Shaping a minibinder against a C-type lectin domain protein

The binder covered a patch of short strands, loops and a small helix on its target, a C-type lectin domain-containing protein from Armatimonadota. All structures and outcomes here were computed, so they are plausible predictions that no measurement has confirmed.

Target sequence: MKYIHAMAASALLAGVCASASAQWSTFAGTGHYYGVFLIEGGDHSWSAARAQAQAKIAPNGQTGDLATLTSADENAFVFALADFPQFWAMDGAGNNEGHYLGGFQPEGSPEPAGGWQWVTSEAWSYTSWMSGEPNNSGGEEDFLCYFGIGGARTDRWNDVGDGASAVHTAYVVEVVPEPATAAVLGLGFIAAARRRKGA

Starting binder, 79 residues: MSKKYQVQRFVAPDGSVKQVYVDVETKKLYVINPDNPNPTSDDLEEASPEDFSENQLKDAEEMIEDVRKGIIPESEEVE

In silico complex, binder last:
């Protein structure tokens, strides 16, 4: 079940569509929207998750991409939305694979740590790598996710390939909002929205 | 028919990817091959707690608590 508050705002303001959804939270530091989603269908690759992320529509009617994490505060905020059991998956080594995020390492980058970048082209500076990561060394493209040793869920990062049969099952979307008139009329609605761990 | 909520995906010992569901009323665990994108309750097979790690059982109990608190923002449900 999803925590969704549908707001029928069409009678109040013509053309304004505000969606009150427990799936979307706002980071006070930037005002950006974040949503956590399960991958739909059988293709659980980072590329498939990104395509789904780009199709998600935030409360202001805009789309975005996989979330980028450019500060410790942002990383902690997003992790609080991510820290629930349905979003994580135990890999074959017994470690816990979390959400796909909007970081990637292009093919041919200096291995293992060189060439990482965000899907938004924001500066790559802040990192939260799990100790010993990134560790892939094939010259292939690699992608960012949350990770935990054993059964832990953490805000530390791992690098993974783009396999369709991957164990990963969730991703985080970030949408940069434009100011919306409905935000004023939906203040009680947004304030009443329940976020899992960030409320 | 009571709802079953998706918990953790995992790689089984044979290398296959599996999906666990928990029935929050009965606390029973179920497994499905995730190659079925639209599972029904008939696709779920009840599994014994002995088939799961301590962490998987802890995650199932956490899901039960989360559902009781009404704080699950998204989860695949099967009735």

At the start, the binder's first strand paired with the backbone of target M90 through R9 and V11. Its helix placed D59 and E62 in salt bridges with target R153, and its loop residues P73 and E74 lay against target F37, L38 and F87. Each round applied several swaps to the best design so far, the reference.

In round 1, G70M, I72M and P73Q probably impaired binding severely. Binder P73 had rested on target F87, I72 had grazed target Q86, and G70 had no lasting contact. The variant could not be placed reliably. Losing both a glycine and a proline may have disturbed the loop's shape, and the swaps were dropped.

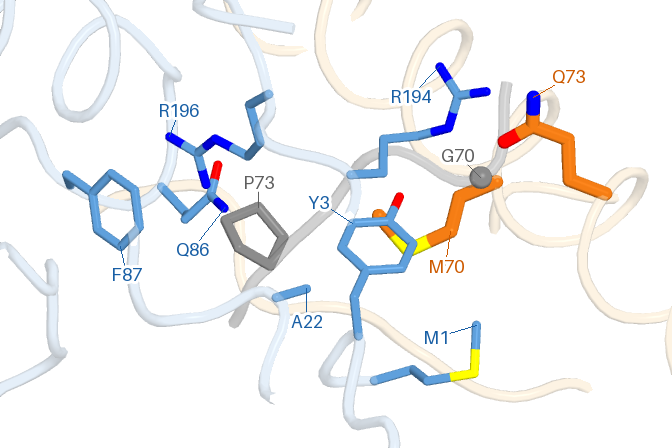
Binder P73Q and G70M on the earlier pose near target Q86 and F87, with old side chains gray, new ones orange and target residues blue. The close-ups each come from a single predicted structure, whose polar contacts are dashed; the text goes by what most predictions agree on, which may be fewer bonds.

In round 2, Q8G, F10M and I32S were expected to weaken binding. Binder positions 8 and 10 only brushed the target before and after, and position 32 stayed clear. The binder shifted, gaining some contacts while E74 lost its hold on target F37 and the L38 backbone. Glycine and serine may have loosened the binder's strands. The reference stood.

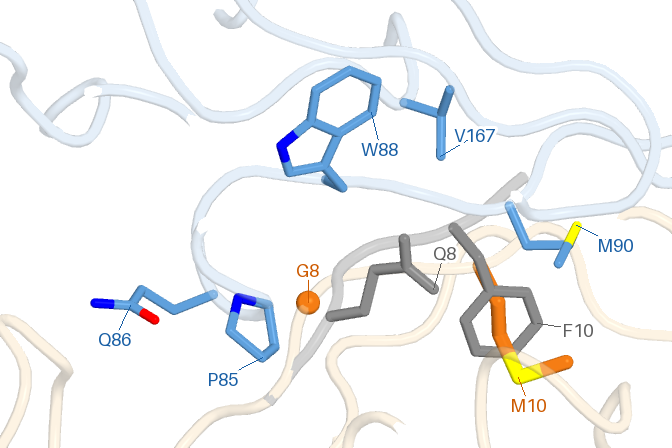
Binder Q8G and F10M beside target P85, Q86, W88, M90 and V167.

Taken together, F10Y and E74F in round 3 appeared binding-neutral in the prediction and were not kept. Binder Y10 settled against target M90. Binder F74 gave up glutamate's contacts with target Q23, F37 and L38, but leaned on F87 and retained a backbone hydrogen bond to Q86. New packing may have offset the losses.

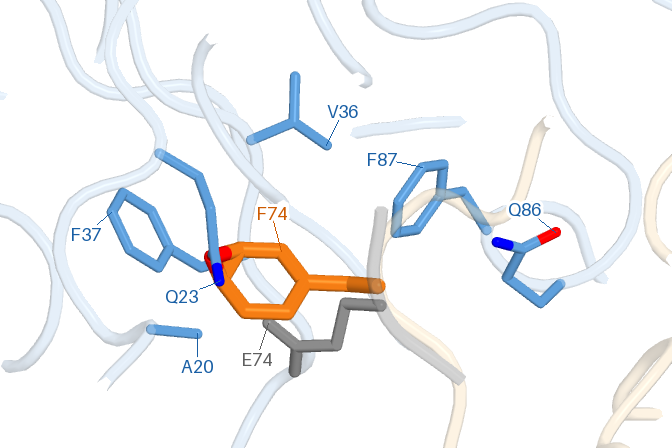
Binder E74F among target Q23, F37, Q86 and F87.

In round 4, Q6W and F10L probably did great harm to binding and were discarded. Binder Q6 had lain against target L38, while F10 had skimmed target M90 and V167. No trustworthy pose emerged. Tryptophan may have been too bulky here, although its effect could not be separated from the leucine's.

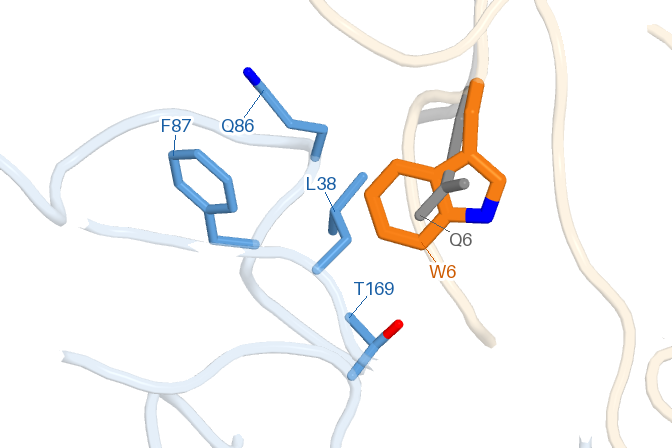
Binder Q6W on the earlier pose, with target L38, Q86, F87 and T169.

In round 5, V20L and D66Y were expected to improve binding. Binder D66 had hardly reached target F84 and P85, whereas Y66 packed against both, and an aromatic ring plausibly suited those nonpolar rings better than a carboxylate did. The binder also shifted, bringing its Q56 onto target M90. Binder position 20 made no lasting contact either way, though an effect through the fold remained possible. Both swaps entered the new reference.

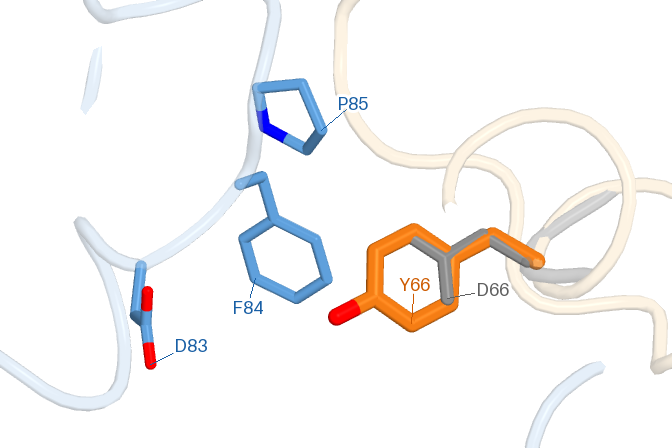
Binder D66Y next to target D83, F84 and P85.

As a pair, K18R and Y21F in round 6 appeared to leave predicted binding unchanged. Both were conservative swaps in the binder's second strand, and neither position engaged the target before or after. The reference stayed as it was.

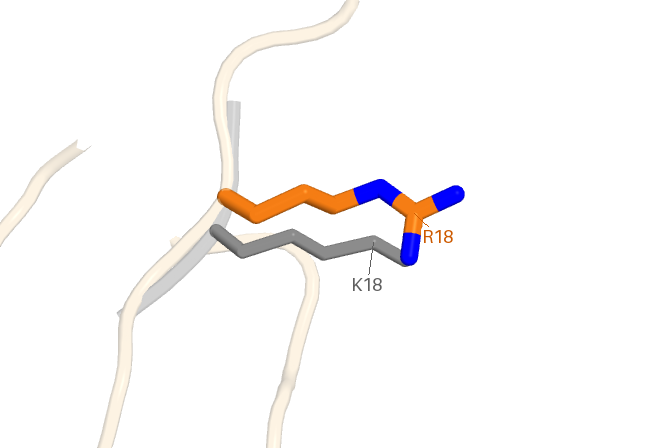
Binder K18R, with no target residue close enough to draw.

In round 7, F10Y, V17I and F52L probably made no difference to binding and were set aside. Binder F10 by now rested on target M90, and tyrosine did likewise. Binder I17 just reached target S165, A166 and V167, where valine had made no steady contact, and binder position 52 remained off the interface.

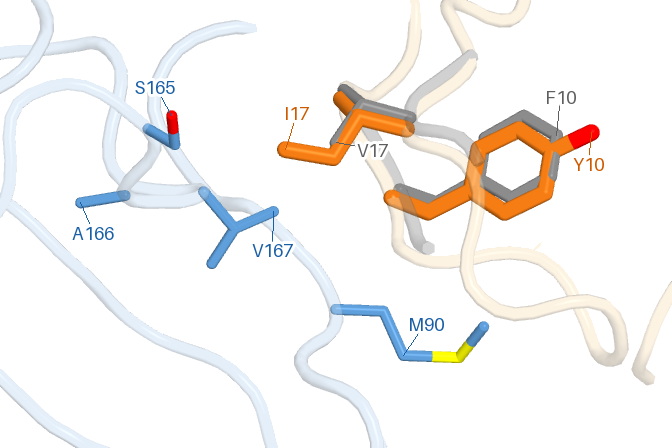
Binder F10Y and V17I near target M90, S165, A166 and V167.

In round 8, F10Y, V17I and Y21F were expected to leave binding as it was. Again the ring at binder position 10 stayed on target M90, and I17 only grazed target S165 to V167. Removing the hydroxyl at binder position 21 changed no target contact. None was carried forward.

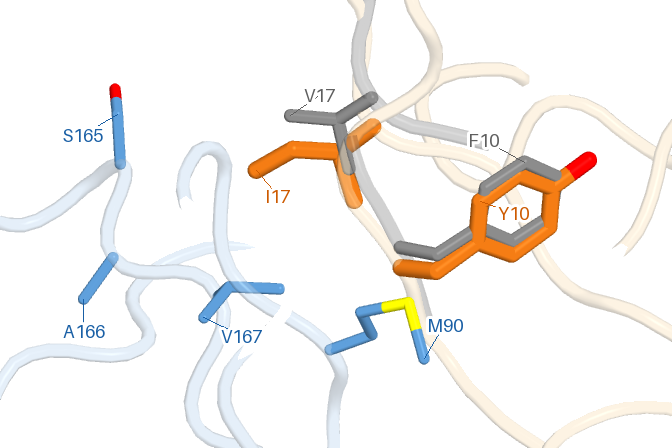
Target M90, S165, A166 and V167 around binder F10Y and V17I.

Taken as a set, V17I, Q19R and Y21F in round 9 appeared to favor binding in the model, and all three joined the reference. Binder I17, a carbon larger than valine, now packed against target V167, and binder P37 met target G41 as the pose moved, though some first-strand contacts were lost. Binder positions 19 and 21 still had no steady partner. This variant differed from round 8 only in having R19 and retaining F10, so isoleucine alone could not take the credit, and the contacts did not explain what arginine contributed.

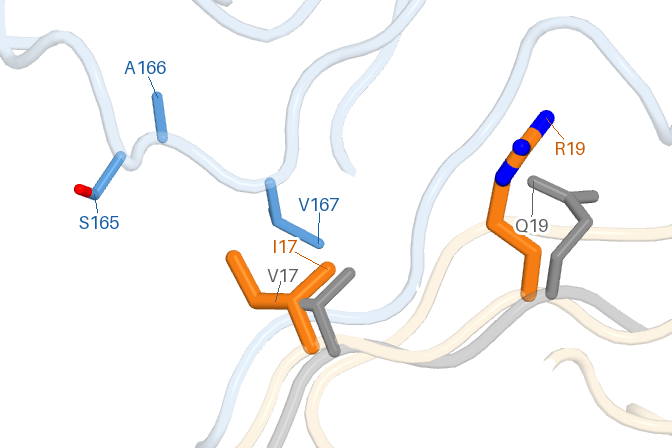
Binder V17I and Q19R with target S165, A166 and V167.

In round 10, Q8P, Y66Q and I71A probably weakened binding drastically, and the reference was retained. Binder Y66 had covered target F84 and P85, while Q8 and I71 had made only glancing contacts. The variant had no dependable pose. Proline lacks a backbone NH and may have distorted the pairing strand, and glutamine offered no ring, so either could have contributed.

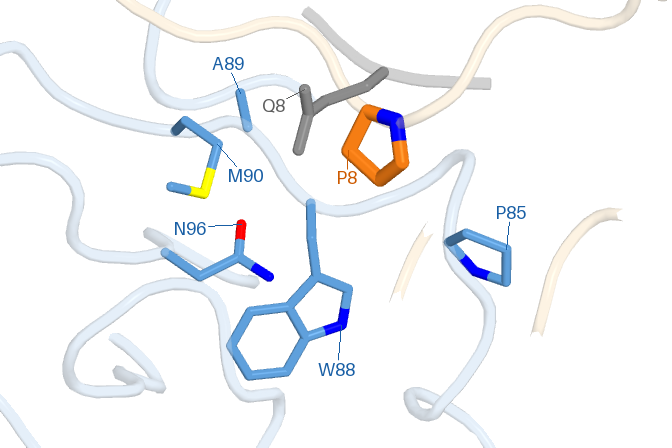
Binder Q8P near target P85, W88, A89, M90 and N96.

In round 11, V7E, R9E and I72V were expected to weaken binding greatly and were rejected. Binder R9 had lain against target H44, V167 and T169 and hydrogen-bonded to the backbone of A166 and V167. Glutamate kept only the T169 contact and the backbone pairing with M90, presumably because it is shorter and cannot donate to carbonyls as arginine does. Binder positions 7 and 72 kept their contacts with target Q86, making R9E the likeliest cause, although it was not tried alone.

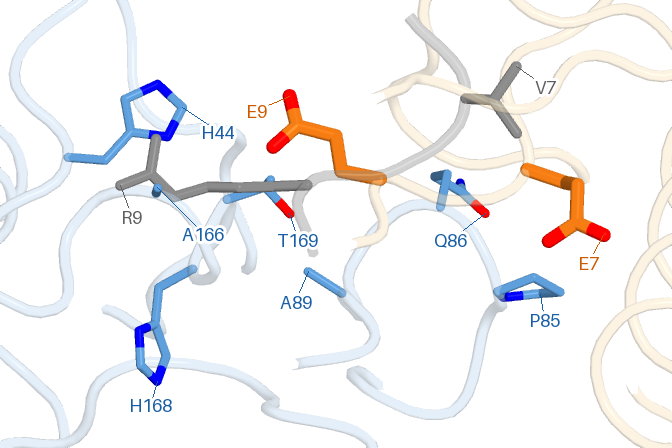
Binder R9E and V7E among target H44, Q86, A166 and T169.

Together, F10Y and F52L in round 12 appeared neutral for predicted binding and were not adopted. Either ring at binder position 10 sat on target M90, and position 52 stayed out of contact. Binder Q6 lost its hydrogen bond to target Q86, and binder P37 left target G41, suggesting that neither contact was essential.

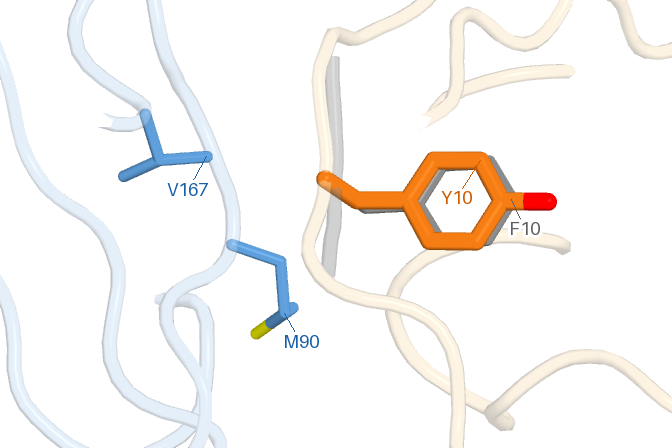
Binder F10Y beside target M90 and V167.

In round 13, F10Y and E79D probably had no effect on binding. The added hydroxyl left the packing on target M90 intact, and the binder's terminal acid had no steady partner at either length. The reference was unchanged.

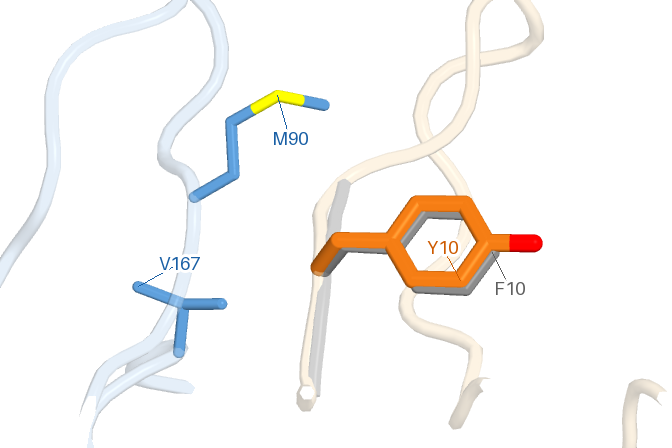
Target M90 and V167 next to binder F10Y.

In round 14, I17V, I72P and P73V were expected to reduce binding and were dropped. Binder V17 only brushed target V167, where isoleucine had packed. Binder V73 held target F84 but lost F87, and binder P72 traded a faint contact with target Q86 for others near the target's N-terminus. Thinner nonpolar packing at both sites was a reasonable explanation.

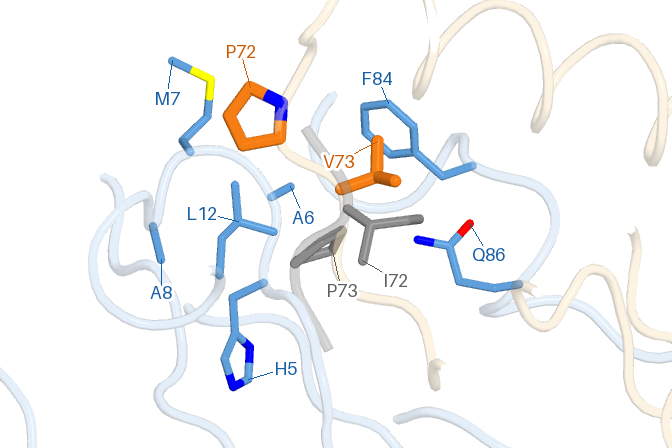
Binder P73V and I72P near target H5, A6, A8, L12, F84 and Q86.

In combination, F10Y and K18R in round 15 appeared binding-neutral in the model and were not kept. Binder Y10 lay on target M90 as phenylalanine had, and binder position 18 kept its positive charge without engaging the target.

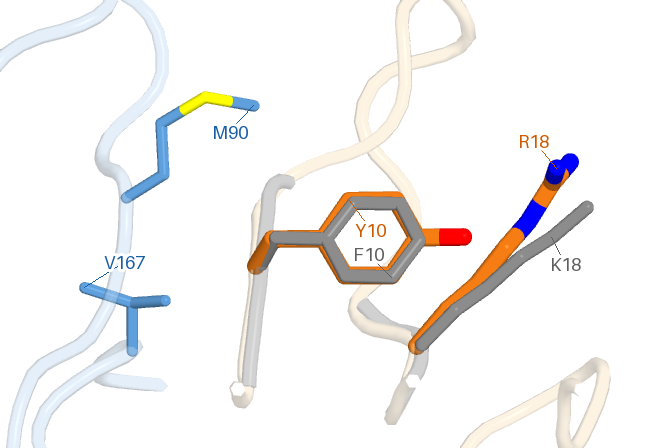
Binder F10Y and K18R, with target M90 and V167.

The best design was the round 9 reference, which carried V17I, Q19R, V20L, Y21F and D66Y. It was predicted to bind far better than the start, with a confidently modelled interface.

Final binder: MSKKYQVQRFVAPDGSIKRLFVDVETKKLYVINPDNPNPTSDDLEEASPEDFSENQLKDAEEMIEYVRKGIIPESEEVE

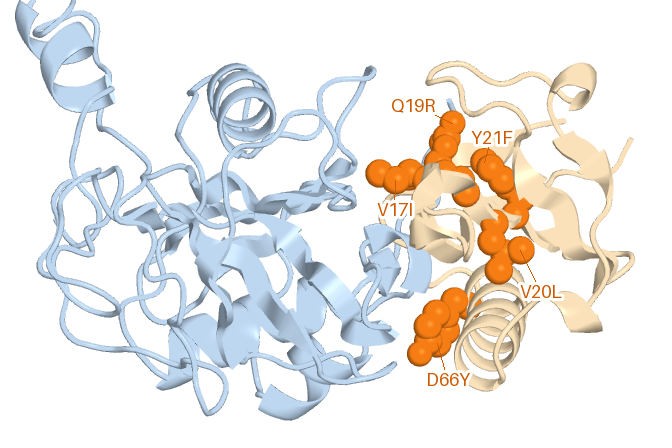
The whole final complex, with the target pale blue, the binder pale orange and side chains that differ from the start as orange spheres.

The predictions favored a binder whose first strand paired with the target backbone, through V7 at target Q86 and through R9 and V11 at target M90. Arginine suited binder position 9, where it reached the backbone of target A166 and V167, and either phenylalanine or tyrosine served at position 10. Around target V167, the preferred design used branched nonpolar side chains, binder V11 and I17, the latter helping only in the variant with R19 and F10.

Over target F84, P85 and F87, the predictions favored rings, with tyrosine at binder position 66 and proline at 73. The binder's acids D59 and E62 complemented target R153, although they were never varied. The changes to avoid, each seen only alongside other swaps, were acids at binder positions 7 and 9, glycine or proline at 8, tryptophan at 6, and loss of the rings at 66 or 73.